Target, an adhesin biosynthesis transcription regulatory protein: MNYLVQGNESAARLELLLKLTKIESEDIKAALHDHLVRGFKASHAAHINNVQQQNFVRAYKKLNSIAQIVEQIKELDWAHFKKQI

Starting minibinder, 69 residues: GLIELFMEMLAALAVARSEKEALLTIEFFYNEVEKEGKRTGEEELAKEVQRLIKDTKPEVKKYYALLNN

The two are predicted to dock like this:
């Protein structure tokens, strides 16, 4: 399931999600930004950042799994908050 | 389709942040149009669209020359 949608992320949110990963390549981070924030297609974003497509896909899947966990935490936090009010 | 790819290139060039990004974008769409033409059997139209793409390169260089400098 895709929790990270092309062009639908803010730069600030992407930066925070990236801090939860071990992705270190500046080229891969730039490609993720161009895809998720600027809205370029994945293959286009990978190309202009000199990233092999398979490496980009692997990084996206890792970041997407982190985004899924964040959504699960938010759901639990919201359920807890509702019990407090 | 082939025309949609050309229009996507123009949109990407309008927001390109540097000459390097713009030229890499042109290279990317040149190759994508070629692949799509082969896939659909529209190779003659693809060659014509590739010519249009190639012709944008000097315009991009001219634009960034004016901005820099």
């Amino acid at each position: 399931m895709n929790y990270l949608v092309q062009g639908n992320e803010s730069a600030a949110r992407l930066e925070l999600l990236l801090k939860l990963t071990k992705i270190e390549s500046e080229d891969i981070k730039a490609a993720l930004h161009d895809h998720l924030v600027r809205g370029f297609k994945a293959s286009h974003a990978a190309h202009i950042n000199n990233v092999q497509q398979q490496n980009f896909v692997r990084a996206y899947k890792k970041l997407n799994s982190i985004a899924q966990i964040v959504e699960q935490i938010k759901e639990l936090d919201w359920a807890h908050f509702k019990k407090q009010i | 389709g082939l025309i949609e790819l050309f229009m996507e290139m123009l949109a990407a060039l309008a927001v390109a942040r540097s000459e390097k990004e713009a030229l890499l974008t042109i290279e990317f769409f040149y190759n994508e149009v070629e692949k799509e033409g082969k896939r659909t059997g529209e190779e003659e139209l693809a060659k014509e669209v590739q010519r249009l793409i190639k012709d944008t390169k000097p315009e991009v260089k001219k634009y960034y020359a004016l901005l820099n400098n």

The site comprised the target's helical residues His33, Asp34, Arg38, Ser43, His44, His47 and Ile48, with Phe40 and Lys41 in a loop. The binder met it with helices 1 and 2 and the loop between them.

All structures and effects were computed rather than measured, with each effect drawn from comparing predicted interfaces. Each mutant was made from, and judged against, the baseline, meaning the best design so far.

## R17W/T25Q/E27H/F29S

Binder Arg17 lay against target Arg38 despite their like charges. On helix 2, Thr25 and Phe29 touched target His44, and Glu27 hydrogen-bonded to target His47. In a word, the prediction for these substitutions was worse, and by far. No reliable pose emerged, so the damage could not be traced to any one change.

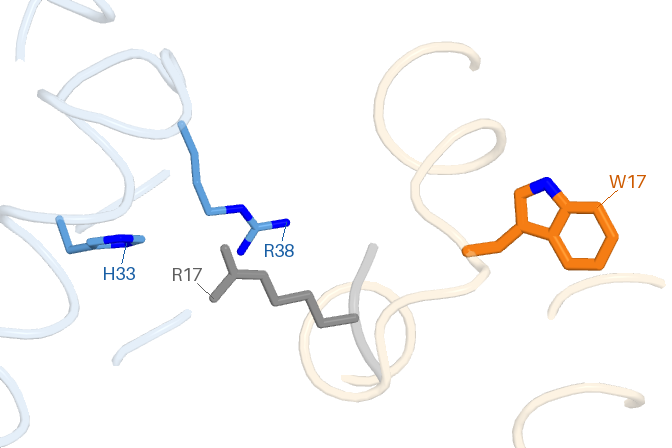
R17W overlaid on the earlier pose, with the old side chain gray, the new one orange, and target His33 and Arg38 blue. Only one of the repeated predictions is pictured each time, with dashes for its possible hydrogen bonds; the discussion ignores those that don't recur across predictions.

## F28Q

Phe28, on binder helix 2, rested against target Ser43, His44 and His47. With glutamine there, the modelled interface was far worse than the baseline's. The binder could not be placed with confidence, suggesting that a flexible amide was a poor substitute for a broad ring against the histidines.

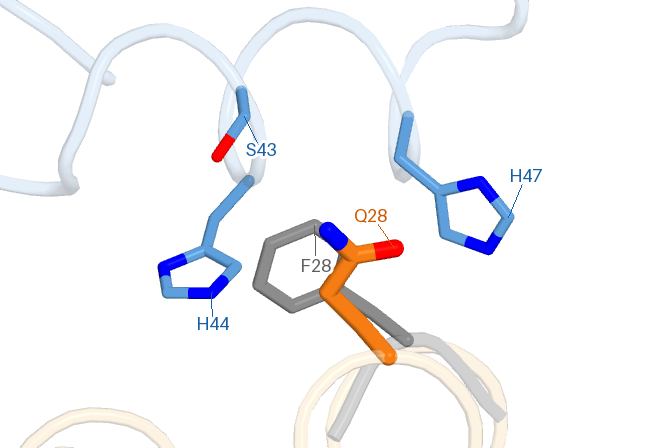
F28Q beside target Ser43, His44 and His47.

## T25S/E44K

Binder Thr25 both hydrogen-bonded to and packed against target His44, while Glu44, on binder helix 3, had no lasting target contact. Swapped into the baseline, the pair boosted predicted binding and was carried forward. Ser25 kept the hydrogen bond without the packing, and Lys44 made no steady contact, so these contacts did not explain the gain.

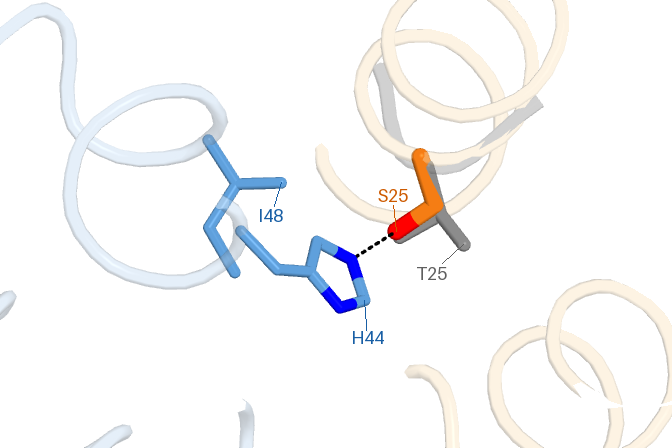
T25S near target His44 and Ile48.

## F28E

This substitution put a carboxylate in place of the binder ring that covered target Ser43, His44 and His47. The short verdict on predicted binding was much worse. No dependable pose was found. Glutamate probably gave up aromatic packing and added a charge that was costly to bury.

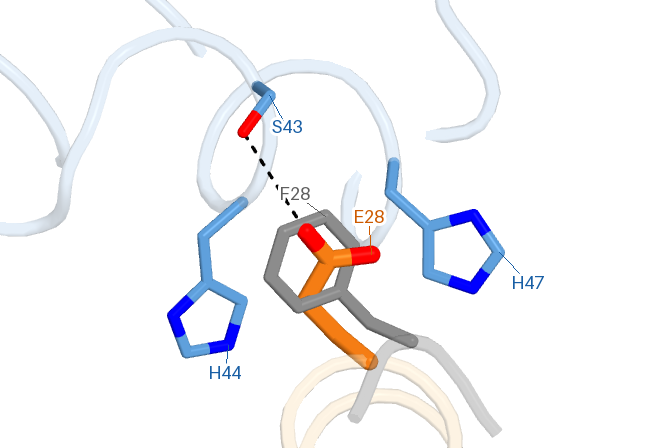
F28E with target Ser43, His44 and His47.

## A16E/S25V/E27L/F28T

Ala16, in the binder's loop, grazed target Arg38. Binder Ser25 and Glu27 hydrogen-bonded to target His44 and His47 respectively, and Phe28 touched both. The mutant's computed interface fell far below the baseline's. Its placement was uncertain, plausibly because valine and leucine side chains could not form those bonds and threonine was too small to replace the ring.

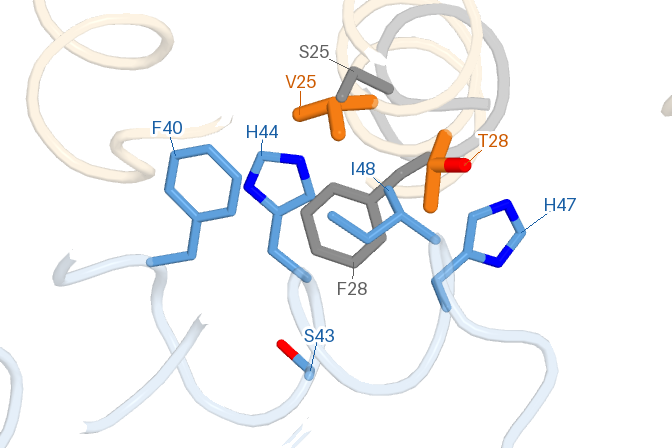
F28T and S25V overlaid on the earlier pose, with target Phe40, Ser43, His44, His47 and Ile48.

## V15A/R17E/E21D/F28V

Three of these binder residues met target Arg38: Val15 through a backbone hydrogen bond, Arg17 through packing and Glu21 through a salt bridge. Val15 also touched target Phe40, and Phe28 lay on target Ser43, His44 and His47. Introduced together, the substitutions severely impaired predicted binding. No trustworthy pose remained. Any attraction between Glu17 and target Arg38 was apparently outweighed, and losing Phe28 might alone have been enough.

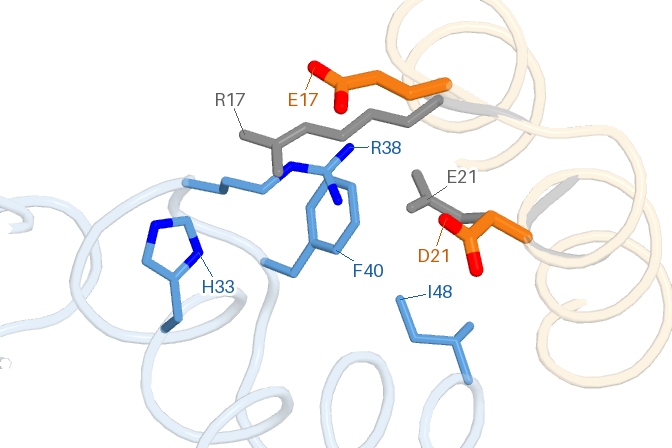
E21D and R17E overlaid on the earlier pose, with target His33, Arg38, Phe40 and Ile48.

## E21F

Glu21, on binder helix 2, paired with target Arg38 and leaned on Ile48, though it sat near the target's negative Asp34. Summed up briefly, phenylalanine was predicted to be far worse. The complex had no convincing arrangement. The salt bridge probably mattered more than the nearby repulsion, although the ring may also have been too bulky.

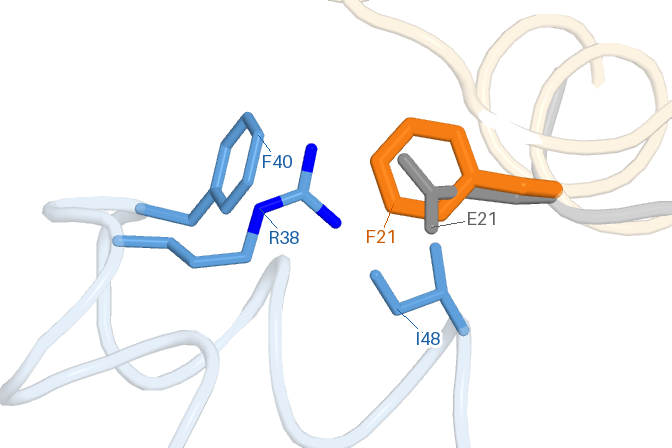
E21F near target Arg38, Phe40 and Ile48.

## R17P/S25T/F29Y/D55K

Binder Arg17 contacted target Arg38, Ser25 and Phe29 engaged target His44, and Asp55, on helix 3, had no stable target partner. The predicted interface was much poorer than the baseline's. Pro17 only brushed target Arg38, and Tyr29 scarcely reached target Lys41 and His44. Thr25 kept the hydrogen bond and added packing, while binder Ala12 gained contact with target Phe40. Proline may have cost useful packing or strained the loop, but it was not tested alone.

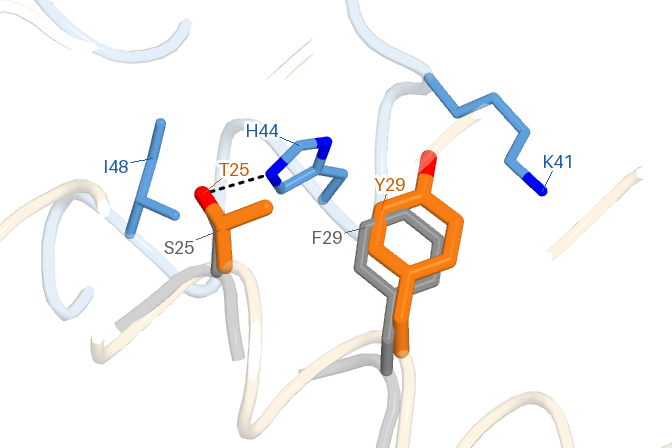
S25T and F29Y beside target Lys41, His44 and Ile48.

## S25T/F29Y/R51K/E59A

The same substitutions facing target His44 now accompanied changes to binder Arg51 and Glu59, helix 3 residues without steady target contacts. Placed in the baseline, they left predicted binding about the same and were not kept. Thr25 and Tyr29 both lay against target His44, with the hydrogen bond from position 25 intact. Their tolerance here pointed to R17P or D55K as the previous mutant's likelier problem.

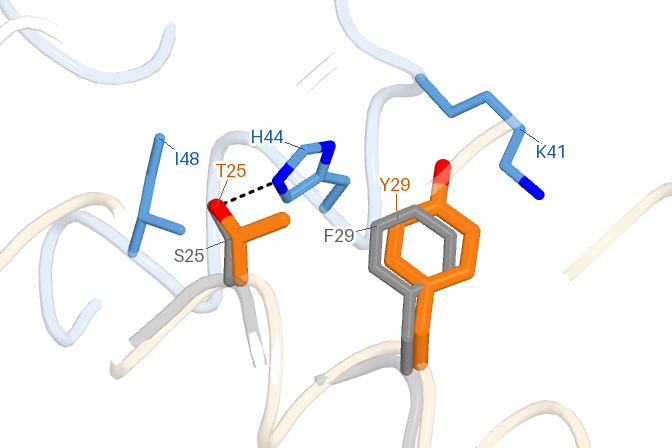
S25T and F29Y with target Lys41, His44 and Ile48.

## L24I/E27R

On binder helix 2, Leu24 touched target Ile48 and made a backbone hydrogen bond to target His47, which Glu27 also bonded to and lay against. In a word, the computed result was worse, by a wide margin. Ile24 still touched Ile48, but Arg27 made no lasting contact, and both bonds to His47 vanished. Binder Ala12 gained packing with target Phe40, and Glu21 was no longer close to target Asp34. Losing hold of His47 probably outweighed both shifts.

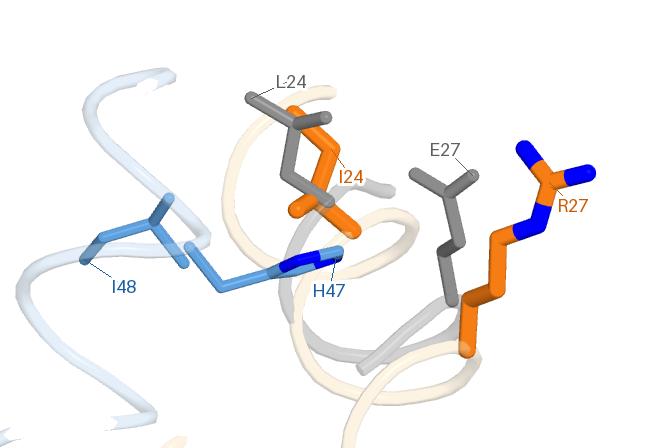
L24I and E27R near target His47 and Ile48.

## T56V

Thr56 sat on binder helix 3 without persistent target contact. With valine there, the modelled interface was better than the baseline's, and this mutant became the new baseline. Val56 made no steady contact either. Exchanging a hydroxyl for a methyl may have improved the binder's own packing.

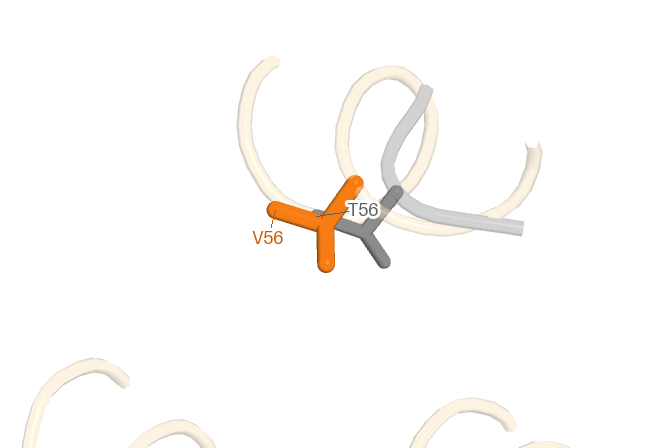
T56V, with no target residue close enough to draw.

## V49T

Val49, also on binder helix 3, likewise lacked a regular target partner. Swapped into the baseline, threonine did not appreciably alter predicted binding, and the baseline stood. Thr49 gained no contact, and its similar shape presumably made it easy to accommodate.

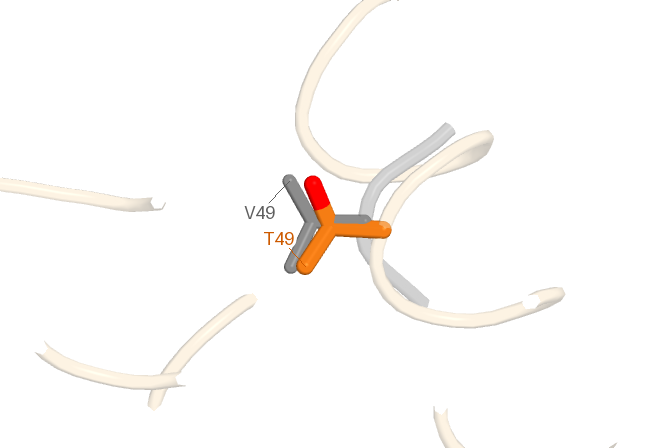
V49T, with no target residue near enough to show.

## L2P/V49T/P58K/E59G

Binder Leu2 lay on helix 1, and Val49, Pro58 and Glu59 on helix 3, none in steady contact with the target. The one-word prediction was better, and all four substitutions were carried forward. The new residues stayed off the interface, but binder Ser25 now packed against target His44, perhaps through a subtle adjustment of the fold. V49T had been neutral alone, so the gain likely involved the other changes.

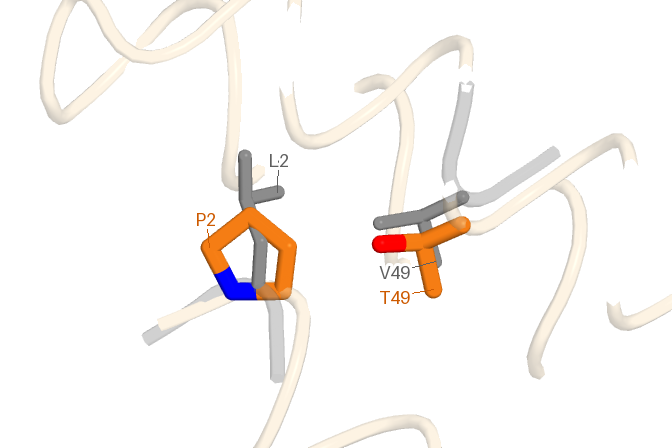
L2P and V49T, with no target residue within drawing range.

## E27K/F28E

Binder Glu27 hydrogen-bonded to target His47, while Phe28 spanned target Ser43, His44 and His47. This mutant's computed interface was far inferior to the baseline's. It had no reliable pose, as with F28E alone, so it revealed little about lysine at position 27.

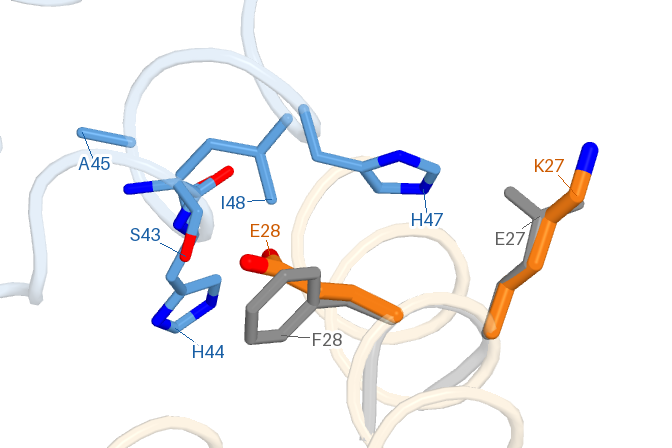
F28E and E27K overlaid on the earlier pose, with target Ser43, His44, Ala45, His47 and Ile48.

## S25T/F28Y

Binder Ser25 bonded to and touched target His44, and Phe28 covered target Ser43, His44 and His47. Put into the baseline, the pair left expected binding essentially unchanged and was not adopted. Thr25 preserved serine's contacts, while Tyr28 retained the ring's packing and added a hydrogen bond to target Ser43. The aromatic ring thus seemed to be the important feature, with no evident benefit from the extra bond.

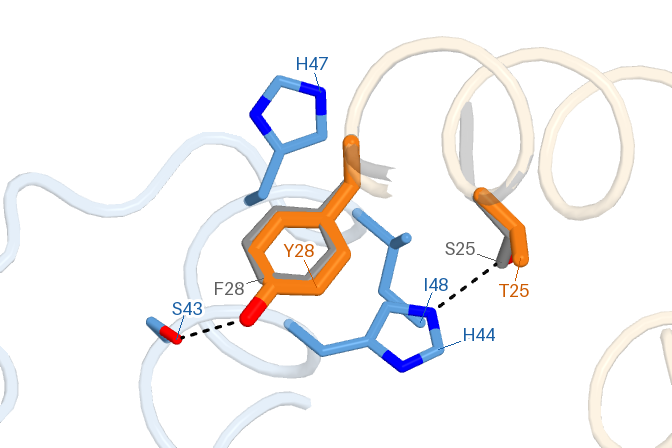
F28Y and S25T beside target Ser43, His44, His47 and Ile48.

## E21Q/L24K/E27R/F29M

Along binder helix 2, Glu21 paired with target Arg38, Leu24 and Glu27 bonded to target His47, and Phe29 touched target His44. Put briefly, predicted binding was far worse. Gln21 only skimmed target Ile48 and Asn49, and Arg27 had no stable partner. Lys24 lay against target His47 and Ile48 and bonded to Asn50, while Met29 still touched His44.

Elsewhere, binder Val15 lost its bond to target Arg38, and Arg17 its packing there. Binder Glu8 traded its salt bridge with target Lys41 for a backbone hydrogen bond, and helix 1 gained packing against target Phe40 and Lys41. These new contacts apparently could not replace the lost polar ones.

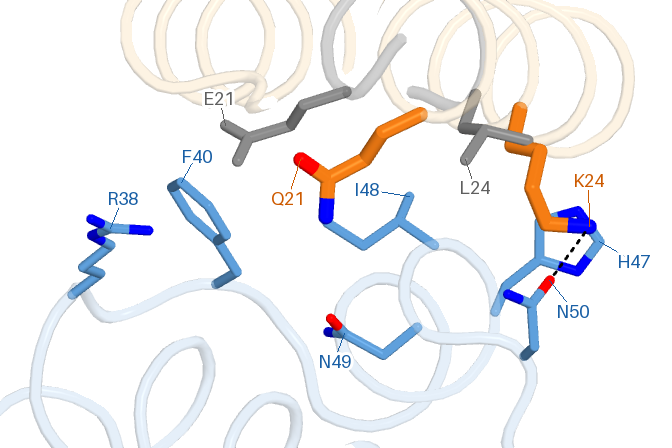
L24K and E21Q with target Arg38, Phe40, His47, Ile48, Asn49 and Asn50.

## What the predictions favored

The best design carried L2P/T25S/E44K/V49T/T56V/P58K/E59G. It was predicted to be far better than the start, with a confidently modelled interface.

Its sequence: GPIELFMEMLAALAVARSEKEALLSIEFFYNEVEKEGKRTGEEKLAKETQRLIKDVKKGVKKYYALLNN

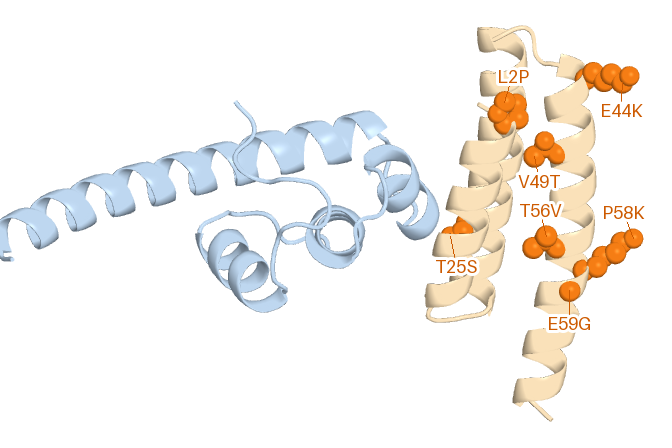
The whole final complex, with the target pale blue, the binder pale orange and side chains that differ from the start as orange spheres.

The predictions favored an aromatic ring at binder position 28, against target Ser43, His44 and His47, and glutamate at 21, paired with target Arg38. Single substitutions supported both. Evidence from combined changes suggested keeping Leu24 against target Ile48, Glu27 bonded to target His47, and Arg17 in the loop. Facing target His44, serine or threonine suited position 25, and phenylalanine or tyrosine could serve at 29. On helix 1, Glu8 supplied a charge for target Lys41, and Ala12 and Val15 offered small nonpolar surfaces to target Phe40, though none was varied alone.

The changes to avoid were nonaromatic residues at 28, loss of glutamate at 21 and, less certainly, positive charge at 27 or proline at 17. The predicted gains came from mutants that preserved the interface chemistry and mostly altered residues outside it.